Mutating a helical minibinder against a Pleosporales NAD(P)-binding protein

The starting design is a 63-residue minibinder that lays two helices and their connecting loop against an NAD(P)-binding protein from Pleosporales. All structures and binding outcomes here are computed predictions, not measurements.

Target sequence: MVSFDPTRDIPPLSGKVILVTGGNIGLGKQCILEYARHDPACIYLAARSAGKAQAAINEIKQQLGASSSTPIKFLELELSSLDSVKNATEKLLEQEFRLDILMMNAGIMAAAPGLTENGYEMQFGVNYLGHALLFQLLCPLLEKTSQLPDADVRAIMVTSVGHQLAPKEGIPFDQLKTDCSKFGPFERYGSSKLAQILWVRHGATLHPNITFAAAHPGLVGGTGLGASATGTGGFANLLMAMSPLAATSLEKGARNQLWASVGKDVKSGEWYAPETCLGVMQVGVGSQSGASALAKDDALAKKLWQWAEERLQSYAISS

Starting binder sequence: MGLSDFSPRERELLKKVFIIADDFIDFLIHQSDYLDDEEDFEEYFDRFEKAFDDFLDKFFEDR

Structure prediction before any mutation:
Amino acid sequence: MVSFDPTRDIPPLSGKVILVTGGNIGLGKQCILEYARHDPACIYLAARSAGKAQAAINEIKQQLGASSSTPIKFLELELSSLDSVKNATEKLLEQEFRLDILMMNAGIMAAAPGLTENGYEMQFGVNYLGHALLFQLLCPLLEKTSQLPDADVRAIMVTSVGHQLAPKEGIPFDQLKTDCSKFGPFERYGSSKLAQILWVRHGATLHPNITFAAAHPGLVGGTGLGASATGTGGFANLLMAMSPLAATSLEKGARNQLWASVGKDVKSGEWYAPETCLGVMQVGVGSQSGASALAKDDALAKKLWQWAEERLQSYAISS
Amino acid sequence: MGLSDFSPRERELLKKVFIIADDFIDFLIHQSDYLDDEEDFEEYFDRFEKAFDDFLDKFFEDR
């Protein structure tokens, strides 16, 4: 078990370039704040809305005060649009000659069935497939960066114990070009979160010069739940009963994914869930903590990777 | 009342309900930028409330 304090334990990031998806709010914004305290060369805040991104940048700079001059640059990115992912990647490649940390933090939880612009189930498309393309297009830059003398290249997927909600088959490959309305929204969500863990697992076998990790956010209060679940209680009543447990600071919630992005003991391809012990948040809990059997299935991980490569090859950037 | 008073199927339900609620609360607090751009929060919440009720109904239909 590892105690991690972002202020103390993030190393100097001088010269390094960082990309954070969903960086305008919540855990993504907190990650940008914590990185900026360690003087990286540049941080890209990737998000859908320029207005919300600028507001987040202003808030981060205000919290930093005069102590950091790190450039924080907006990168427009809509993960439900594979063309948007390609356009964002092209813009980054025009501006940067290294990328050290790819923090794939953005995600959605959607009740209604839906399709992305490209005809994929919405939660799968946003949570997994958009990020898979983002990595695939950035992979030459990540590999080039890994050859630099100070390099420690990281590709991080923020995922969830919610991957356990996936249907029995895990990933319904035959139906991913549908809204998957045969499955409930929580099964669709679970499938998307499972895909992220599987992707990390197989990606690590293909790219030994890049450290891959899947990280569950730290909700310190959520682990001690004594919730009285009722069989037919309203969802609003359940949320009200649980809302005091969700009052976990963003600083604590971001620690596990921050640790995965810089920690020396991170093993590539692993799933990491945080754990609370005696009120002290522990990071870097190994791949078996809360991971389902499907999340450990090497054949499924390989199948998913190959499935995605076949569908994403038309988005390649010309050399 | 302890967890030993529940059947294996009832414990499965309790685990899933907890995961759904915990991840939903996490999404609202930490990642909810999505809501501002695409749908009103009230409508979003109503859809999730219906989805949760449908989940419970389906679970009990399989008894």
């Amino acid at each position: 078990m590892v105690s991690f304090d972002p202020t103390r334990d993030i190393p100097p990031l001088s010269g390094k370039v960082i990309l954070v998806t969903g960086g305008n709010i919540g855990l993504g914004k907190q990650c940008i704040l914590e990185y900026a305290r360690h003087d990286p060369a540049c941080i890209y805040l990737a998000a859908r809305s320029a207005g919300k991104a600028q507001a987040a940048i202003n808030e981060i700079k205000q919290q930093l005060g005069a102590s950091s001059s790190t450039p924080i640059k907006f990168l427009e990115l809509e993960l439900s649009s594979l063309d948007s992912v390609k356009n964002a990647t092209e813009k980054l490649l025009e501006q940067e000659f290294r990328l050290d940390i790819l923090m794939m933090n953005a995600g959605i939880m959607a009740a209604a069935p839906g399709l992305t612009e490209n005809g994929y189930e919405m939660q799968f498309g946003v949570n997994y497939l958009g990020h898979a393309l983002l990595f695939q297009l950035l992979c030459p830059l990540l590999e080039k960066t890994s050859q630099l003398p100070d390099a420690d290249v990281r590709a991080i997927m923020v995922t969830s114990v919610g991957h356990q909600l996936a249907p029995k088959e895990g990933i319904p490959f035959d139906q991913l070009k549908t809204d998957c309305s045969k499955f409930g929204p929580f099964e669709r969500y679970g499938s998307s979160k499972l895909a992220q863990i599987l992707w990390v697992r197989h990606g690590a076998t293909l790219h030994p010069n890049i450290t891959f990790a899947a990280a569950h956010p730290g909700l310190v209060g959520g682990t001690g739940l004594g919730a009285s679940a009722t069989g037919t209680g309203g969802f609003a009543n359940l949320l009200m009963a649980m809302s005091p447990l969700a009052a976990t600071s963003l600083e604590k919630g971001a620690r596990n994914q921050l640790w995965a992005s810089v920690g020396k003991d991170v093993k590539s391809g692993e799933w990491y869930a945080p754990e609370t012990c005696l009120g002290v948040m522990q990071v870097g809990v190994g791949s078996q903590s809360g991971a389902s059997a499907l999340a450990k299935d090497d054949a499924l991980a390989k199948k998913l990777w190959q499935w995605a490569e076949e569908r994403l090859q038309s988005y390649a950037i010309s050399s | 009342m302890g967890l030993s008073d529940f059947s294996p199927r009832e414990r499965e339900l309790l685990k899933k309900v907890f995961i759904i609620a915990d991840d939903f609360i996490d999404f609202l607090i930490h990642q909810s930028d999505y809501l501002d751009d695409e749908e009103d929060f009230e409508e979003y919440f109503d859809r999730f409330e219906k989805a949760f009720d449908d989940f419970l109904d389906k679970f009990f239909e399989d008894r």

The binder's first helix runs past target Gln164, Leu165 and Met242, and its Asp23 hydrogen bonds to target Ser160 and Tyr189. The second helix sets phenylalanines against target Met109, Phe186 and Phe235. In the loop, binder Asp33 and Asp36 form salt bridges with target Lys52. Each candidate below mutates the current lead, the best binder design so far.

The first candidate carries p.Ile19His, replacing a first-helix side chain that rests against target Val161, Gln164 and Leu165. It scores far below the starting design, and no reliable binding pose emerges. A polar ring is probably a poor substitute for a branched hydrocarbon on this largely nonpolar patch.

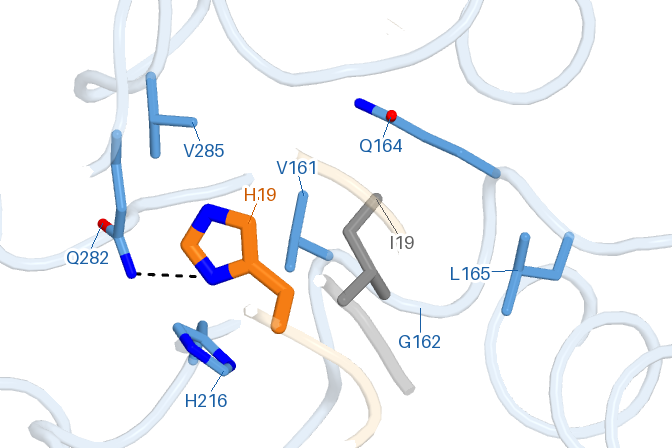
The p.Ile19His site, with the old side chain in gray, the new one in orange, and target residues including Val161, Gln164 and Leu165 in blue. These views use one predicted model apiece and draw its polar contacts as dashes; some don't hold up in repeat predictions, and the text doesn't count them.

Next, p.Arg47Glu reverses a charge on the second helix, where the arginine grazes target Ala111 and Ala112. The candidate scores above the starting design and becomes the current lead. The glutamate is just as peripheral. Elsewhere, binder Asp23 gains a hydrogen bond to the backbone of target Gly162, while the binder loop loses some contacts. These shifts do not clearly explain the gain.

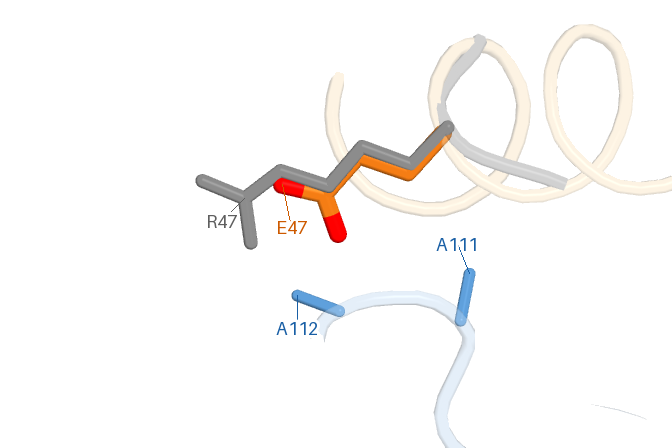
Mutation p.Arg47Glu beside target Ala111 and Ala112.

One candidate combines p.Asp33Met and p.Leu35Thr in the loop with p.Phe41His and p.Ala51Tyr in the second helix. Binder Asp33 pairs with target Lys52, Leu35 brushes target Ser228, Phe41 covers target Ser228 and Ala229, and Ala51 meets target Pro185 and Phe186. The combination scores far below the current lead and cannot be placed with confidence. A lost salt bridge or crowding by the tyrosine could contribute, but neither is isolated.

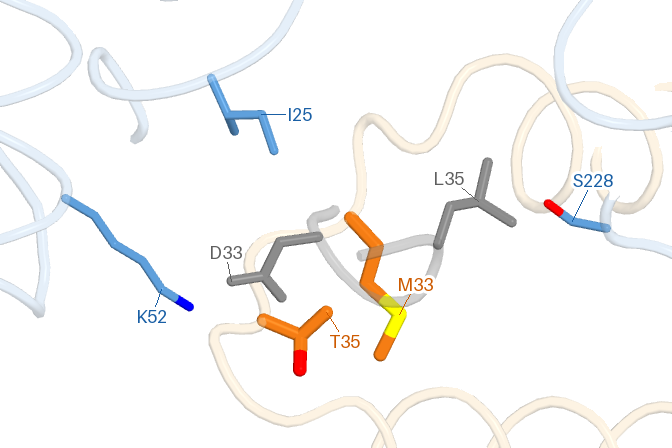
Mutations p.Asp33Met and p.Leu35Thr laid onto the earlier pose, near target Ile25, Lys52 and Ser228.

Another brings together p.Ala21Lys, p.Asp22Glu, p.Phe24Asn and p.Phe41Tyr. On the binder's first helix, Ala21 contacts target Leu238 and Met242, Asp22 skims target Leu219, Met242 and Ala246, and Phe24 lies against target Phe235 and Leu239. Binder Phe41 meets target Ser228 and Ala229. This set scores far below the current lead, with its pose uncertain. Placing lysine and asparagine against a hydrophobic target helix is a plausible cause.

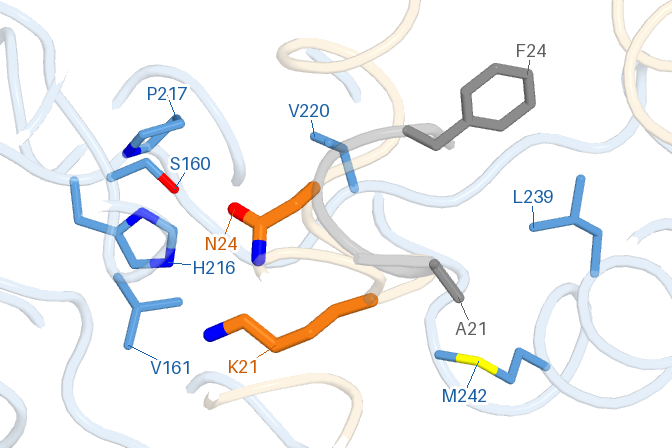
Mutations p.Ala21Lys and p.Phe24Asn overlaid on the earlier pose, with target residues including Leu239 and Met242.

The next set is p.Lys15Arg, p.Ile20Val, p.Phe45Met and p.Phe52Tyr. In the binder's first helix, Lys15 hydrogen bonds to target Gln164, and Ile20 touches target Leu165 and Phe186. In its second, Phe45 and Phe52 share target Phe235 and reach target Leu239 and Leu238, respectively. Although each swap is fairly conservative, the candidate scores far below the current lead and yields no dependable pose. Smaller side chains and an added hydroxyl may together disrupt hydrophobic packing.

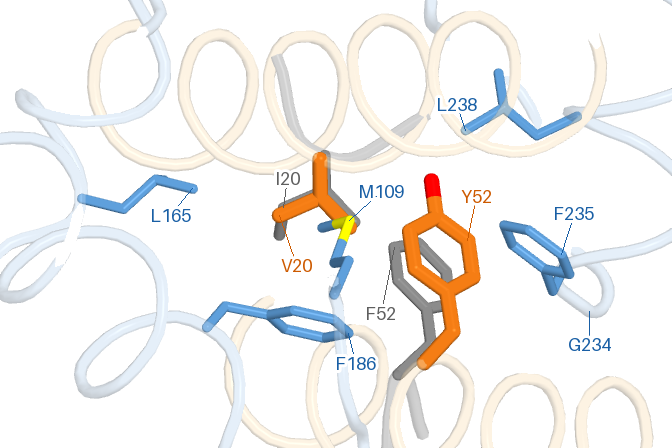
Mutations p.Ile20Val and p.Phe52Tyr among target Leu165, Phe186, Phe235 and Leu238.

At the end of the first helix, p.His30Met replaces a residue that contacts target Val220 and Leu250 and hydrogen bonds with the target backbone at Leu27 and Gly221. It scores below the current lead. Methionine leans on target Leu27 without those bonds, and binder Asp33 loses its salt bridge. New packing by binder Tyr34 and Tyr44 apparently cannot offset the lost polar contacts.

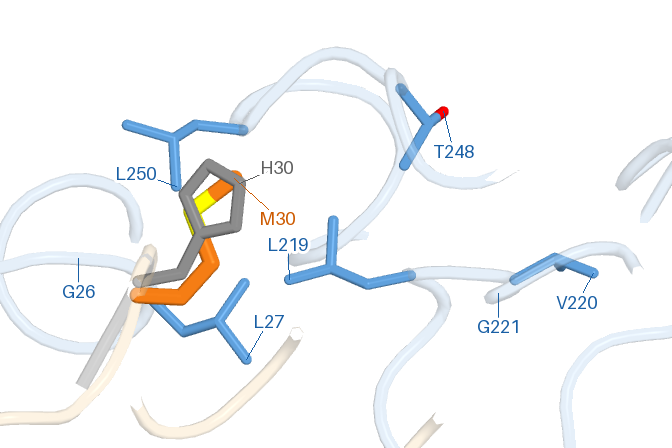
Mutation p.His30Met near target Leu27, Val220, Gly221 and Leu250.

Mutation p.Phe18Leu shrinks a first-helix side chain resting on target Met242. This candidate scores about level with the current lead and is not kept. Leucine still reaches that methionine, suggesting that the contact does not need an aromatic ring.

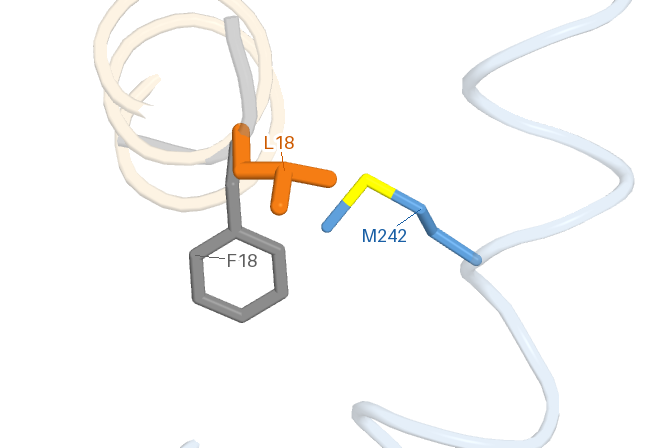
Mutation p.Phe18Leu next to target Met242.

With p.Asp23Trp, the binder exchanges an aspartate that contacts target Met109 and hydrogen bonds to target Ser160, Tyr189 and the Gly162 backbone. The result scores far below the current lead. Tryptophan presses against target Met109, Phe186 and Tyr189, but the hydrogen bonds vanish, as does the salt bridge from binder Asp33. This site seems to need a compact hydrogen bond acceptor more than extra hydrophobic surface.

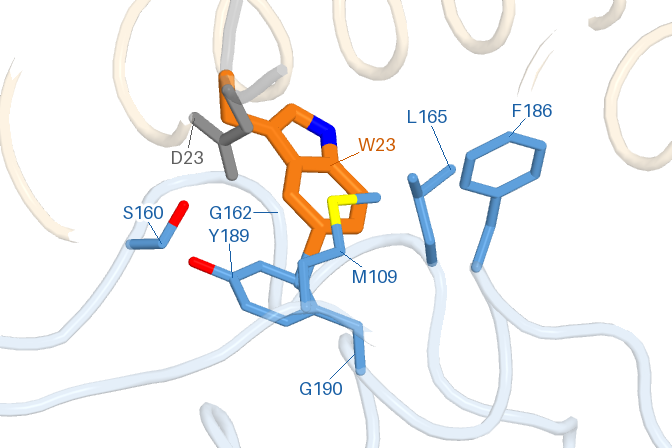
Mutation p.Asp23Trp among target Met109, Ser160, Gly162, Phe186 and Tyr189.

The following candidate carries p.Asp26Asn and p.Ile29Thr on the first helix and p.Glu42Gln on the second. The old residues make only glancing contact: Asp26 with target Leu27, Pro217 and Val220, Ile29 with target Gly222 and Leu225, and Glu42 with target Thr230. It scores above the current lead, and all three mutations carry forward. Binder Asn26 now hydrogen bonds to the backbone of target Gly218, Phe41 gains contact with target Leu225, and Thr29 and Gln42 remain peripheral. An amide can donate to a backbone carbonyl where a carboxylate cannot, which may help, though the credit belongs to the set.

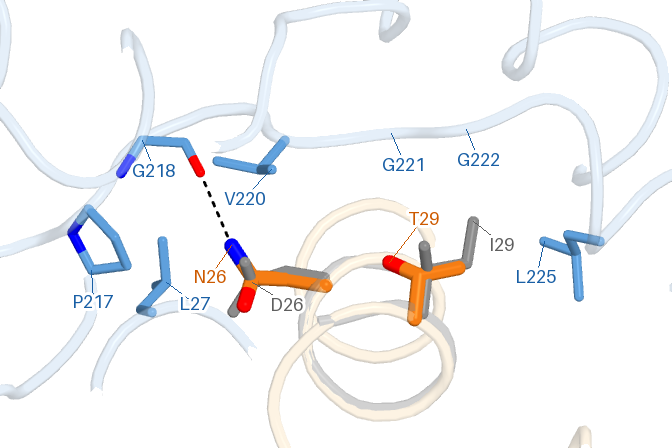
Mutations p.Asp26Asn and p.Ile29Thr along target Gly218, Val220, Gly222 and Leu225.

On the second helix, p.Phe48His alters a ring seated against target Met109, Ala110, Ala111 and Phe186. The candidate scores below the current lead. Histidine hydrogen bonds to the target backbone at Met109 and Ala111 but no longer packs against target Phe186. In this background, the new bonds seem not to repay the lost aromatic contact.

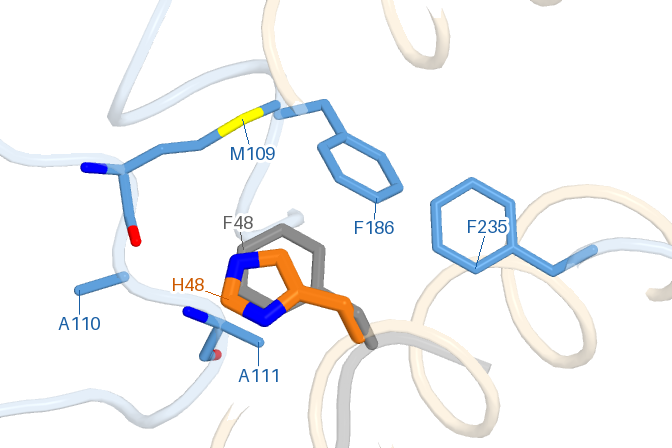
Mutation p.Phe48His beside target Met109, Ala110, Ala111 and Phe186.

Around the junction of first helix and loop come p.Asn26Ile, p.His30Leu, p.Gln31Tyr and p.Ser32Trp. Binder Asn26, His30 and Gln31 hydrogen bond to the target backbone at Gly218, Leu27 and Asn105, respectively, while Ser32 grazes target Ile25. Together the mutations score below the current lead. Binder Ile26 and Leu30 meet target Pro217 and Leu27, and the new aromatic rings only brush target Ile25. Losing the backbone bonds probably outweighs contacts gained by the binder loop.

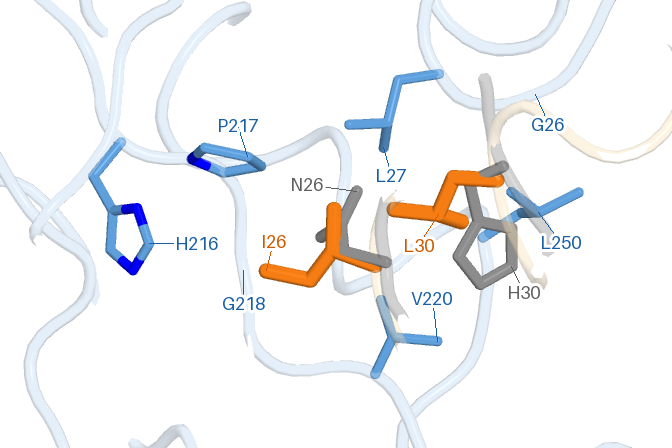
Mutations p.His30Leu and p.Asn26Ile near target Leu27, Pro217 and Gly218.

Another candidate joins p.Phe18Leu, p.Asp22Glu, p.Phe45Tyr and p.Phe48His. Beforehand, binder Phe18 touches target Met242, Asp22 touches target Leu219, Phe45 lies among target Ala229, Phe235, Ala236 and Leu239, and Phe48 spans target Met109 to Ala111 and Phe186. Scoring above the current lead, this candidate takes its place. The binder's longer Glu22 hydrogen bonds to target His216 and the Leu219 backbone. Binder Tyr45 and His48 bond to the target backbone at Ala236 and Ala111 while keeping much of the old packing, and Leu18 makes only faint contact. Earlier, p.Phe18Leu alone is neutral and p.Phe48His alone is unfavorable, so the gain may come from the other two mutations or from the combination.

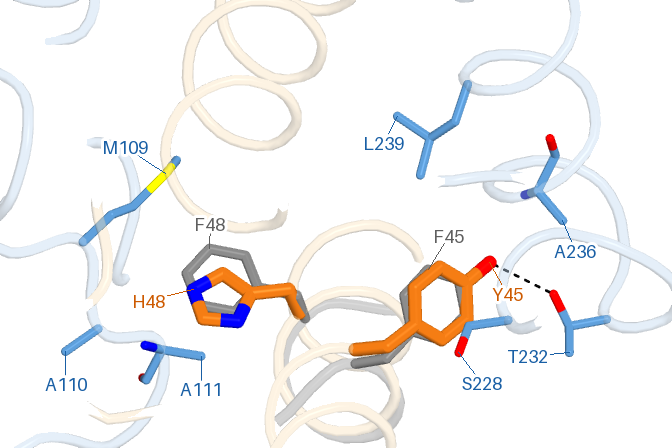
Mutations p.Phe48His and p.Phe45Tyr with target Met109, Ala111, Ala236 and Leu239.

Next come p.Leu18Val, p.Ile25Arg, p.Ser32Thr and p.Glu49Tyr. Binder Ile25, on the first helix, nestles among target Leu219, Leu225 and Leu239, and Glu49, on the second, contacts target Phe235. Binder Leu18 skims target Leu238 and Met242, as Ser32 does target Ile25. The candidate scores far below the current lead. In the binder, Arg25 trades the leucine contacts for a hydrogen bond to the target Met242 backbone, and Glu22 loses its hydrogen bonds. Binder Val18 has no consistent contact, Thr32 stays marginal, and Tyr49 meets target Gly233 and Phe235. A charge introduced at the leucine cluster is a likely cause, though not an isolated one.

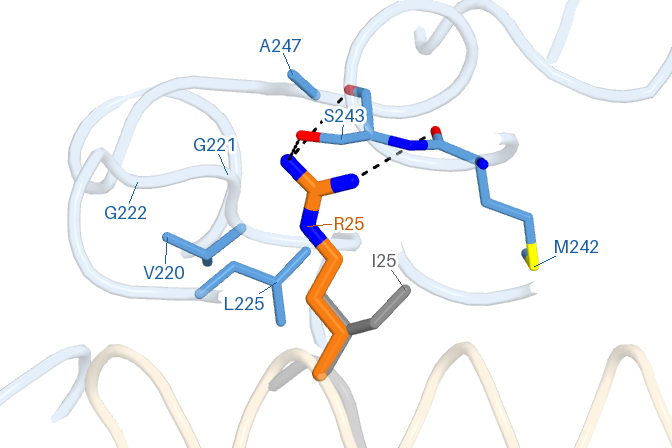
Mutation p.Ile25Arg near target Val220, Leu225 and Met242.

Mutation p.Gln31His replaces a first-helix glutamine that now lies against target Leu27 and hydrogen bonds to its backbone. It scores below the current lead. Histidine only grazes target Ile25, binder Asp33 loses its salt bridges to target Arg48 and Lys52, and binder Tyr45 loses its hydrogen bond. The stiffer ring may be unable to reproduce the reach of the flexible amide.

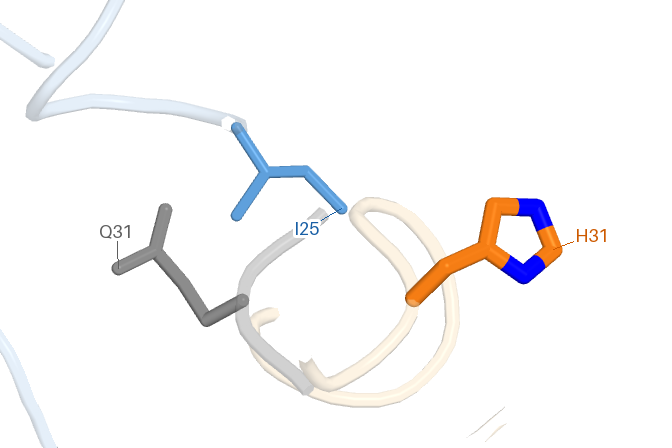
Mutation p.Gln31His beside target Ile25, with the old binder laid onto the new pose.

The best design overall carries p.Phe18Leu, p.Asp22Glu, p.Asp26Asn, p.Ile29Thr, p.Glu42Gln, p.Phe45Tyr, p.Arg47Glu and p.Phe48His. It scores far above the start in predicted binding, and its interface is modelled with confidence.

Final binder sequence: MGLSDFSPRERELLKKVLIIAEDFINFLTHQSDYLDDEEDFQEYYDEHEKAFDDFLDKFFEDR

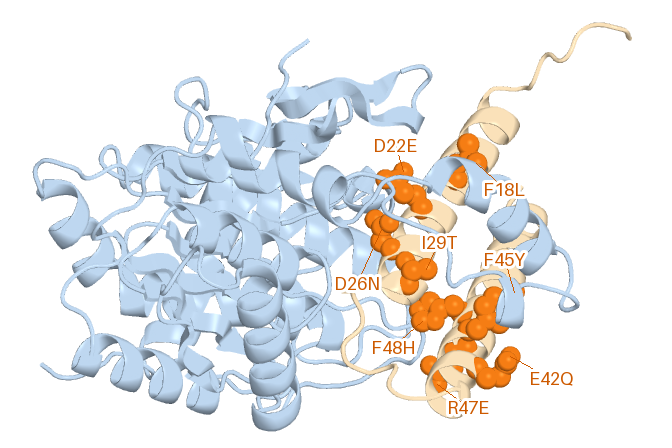
The final complex, with the target in pale blue, the binder in pale orange, and side chains that differ from the start as orange spheres.

For this target, the predictions favor a hydrophobic face supported by well-placed polar groups. Binder positions 19, 20, 21 and 25 suit aliphatic side chains against target Leu165, Leu219, Leu238 and their neighbors, while positions 24, 45 and 52 suit aromatic rings around target Phe235. Except at position 19, that evidence comes from grouped mutations. Single mutations support binder Asp23 facing target Ser160 and Tyr189, and binder His30 and Gln31 near target Leu27. Binder position 47 prefers glutamate to arginine, and position 18 accepts leucine.

In combination, the predictions also favor binder Glu22, Asn26, Tyr45 and His48, which hydrogen bond to the target backbone, and they retain an acidic binder loop beside target Arg48 and Lys52. They argue against putting charged or strongly polar groups on the aliphatic patches, and against trading established hydrogen bonds for hydrophobic bulk.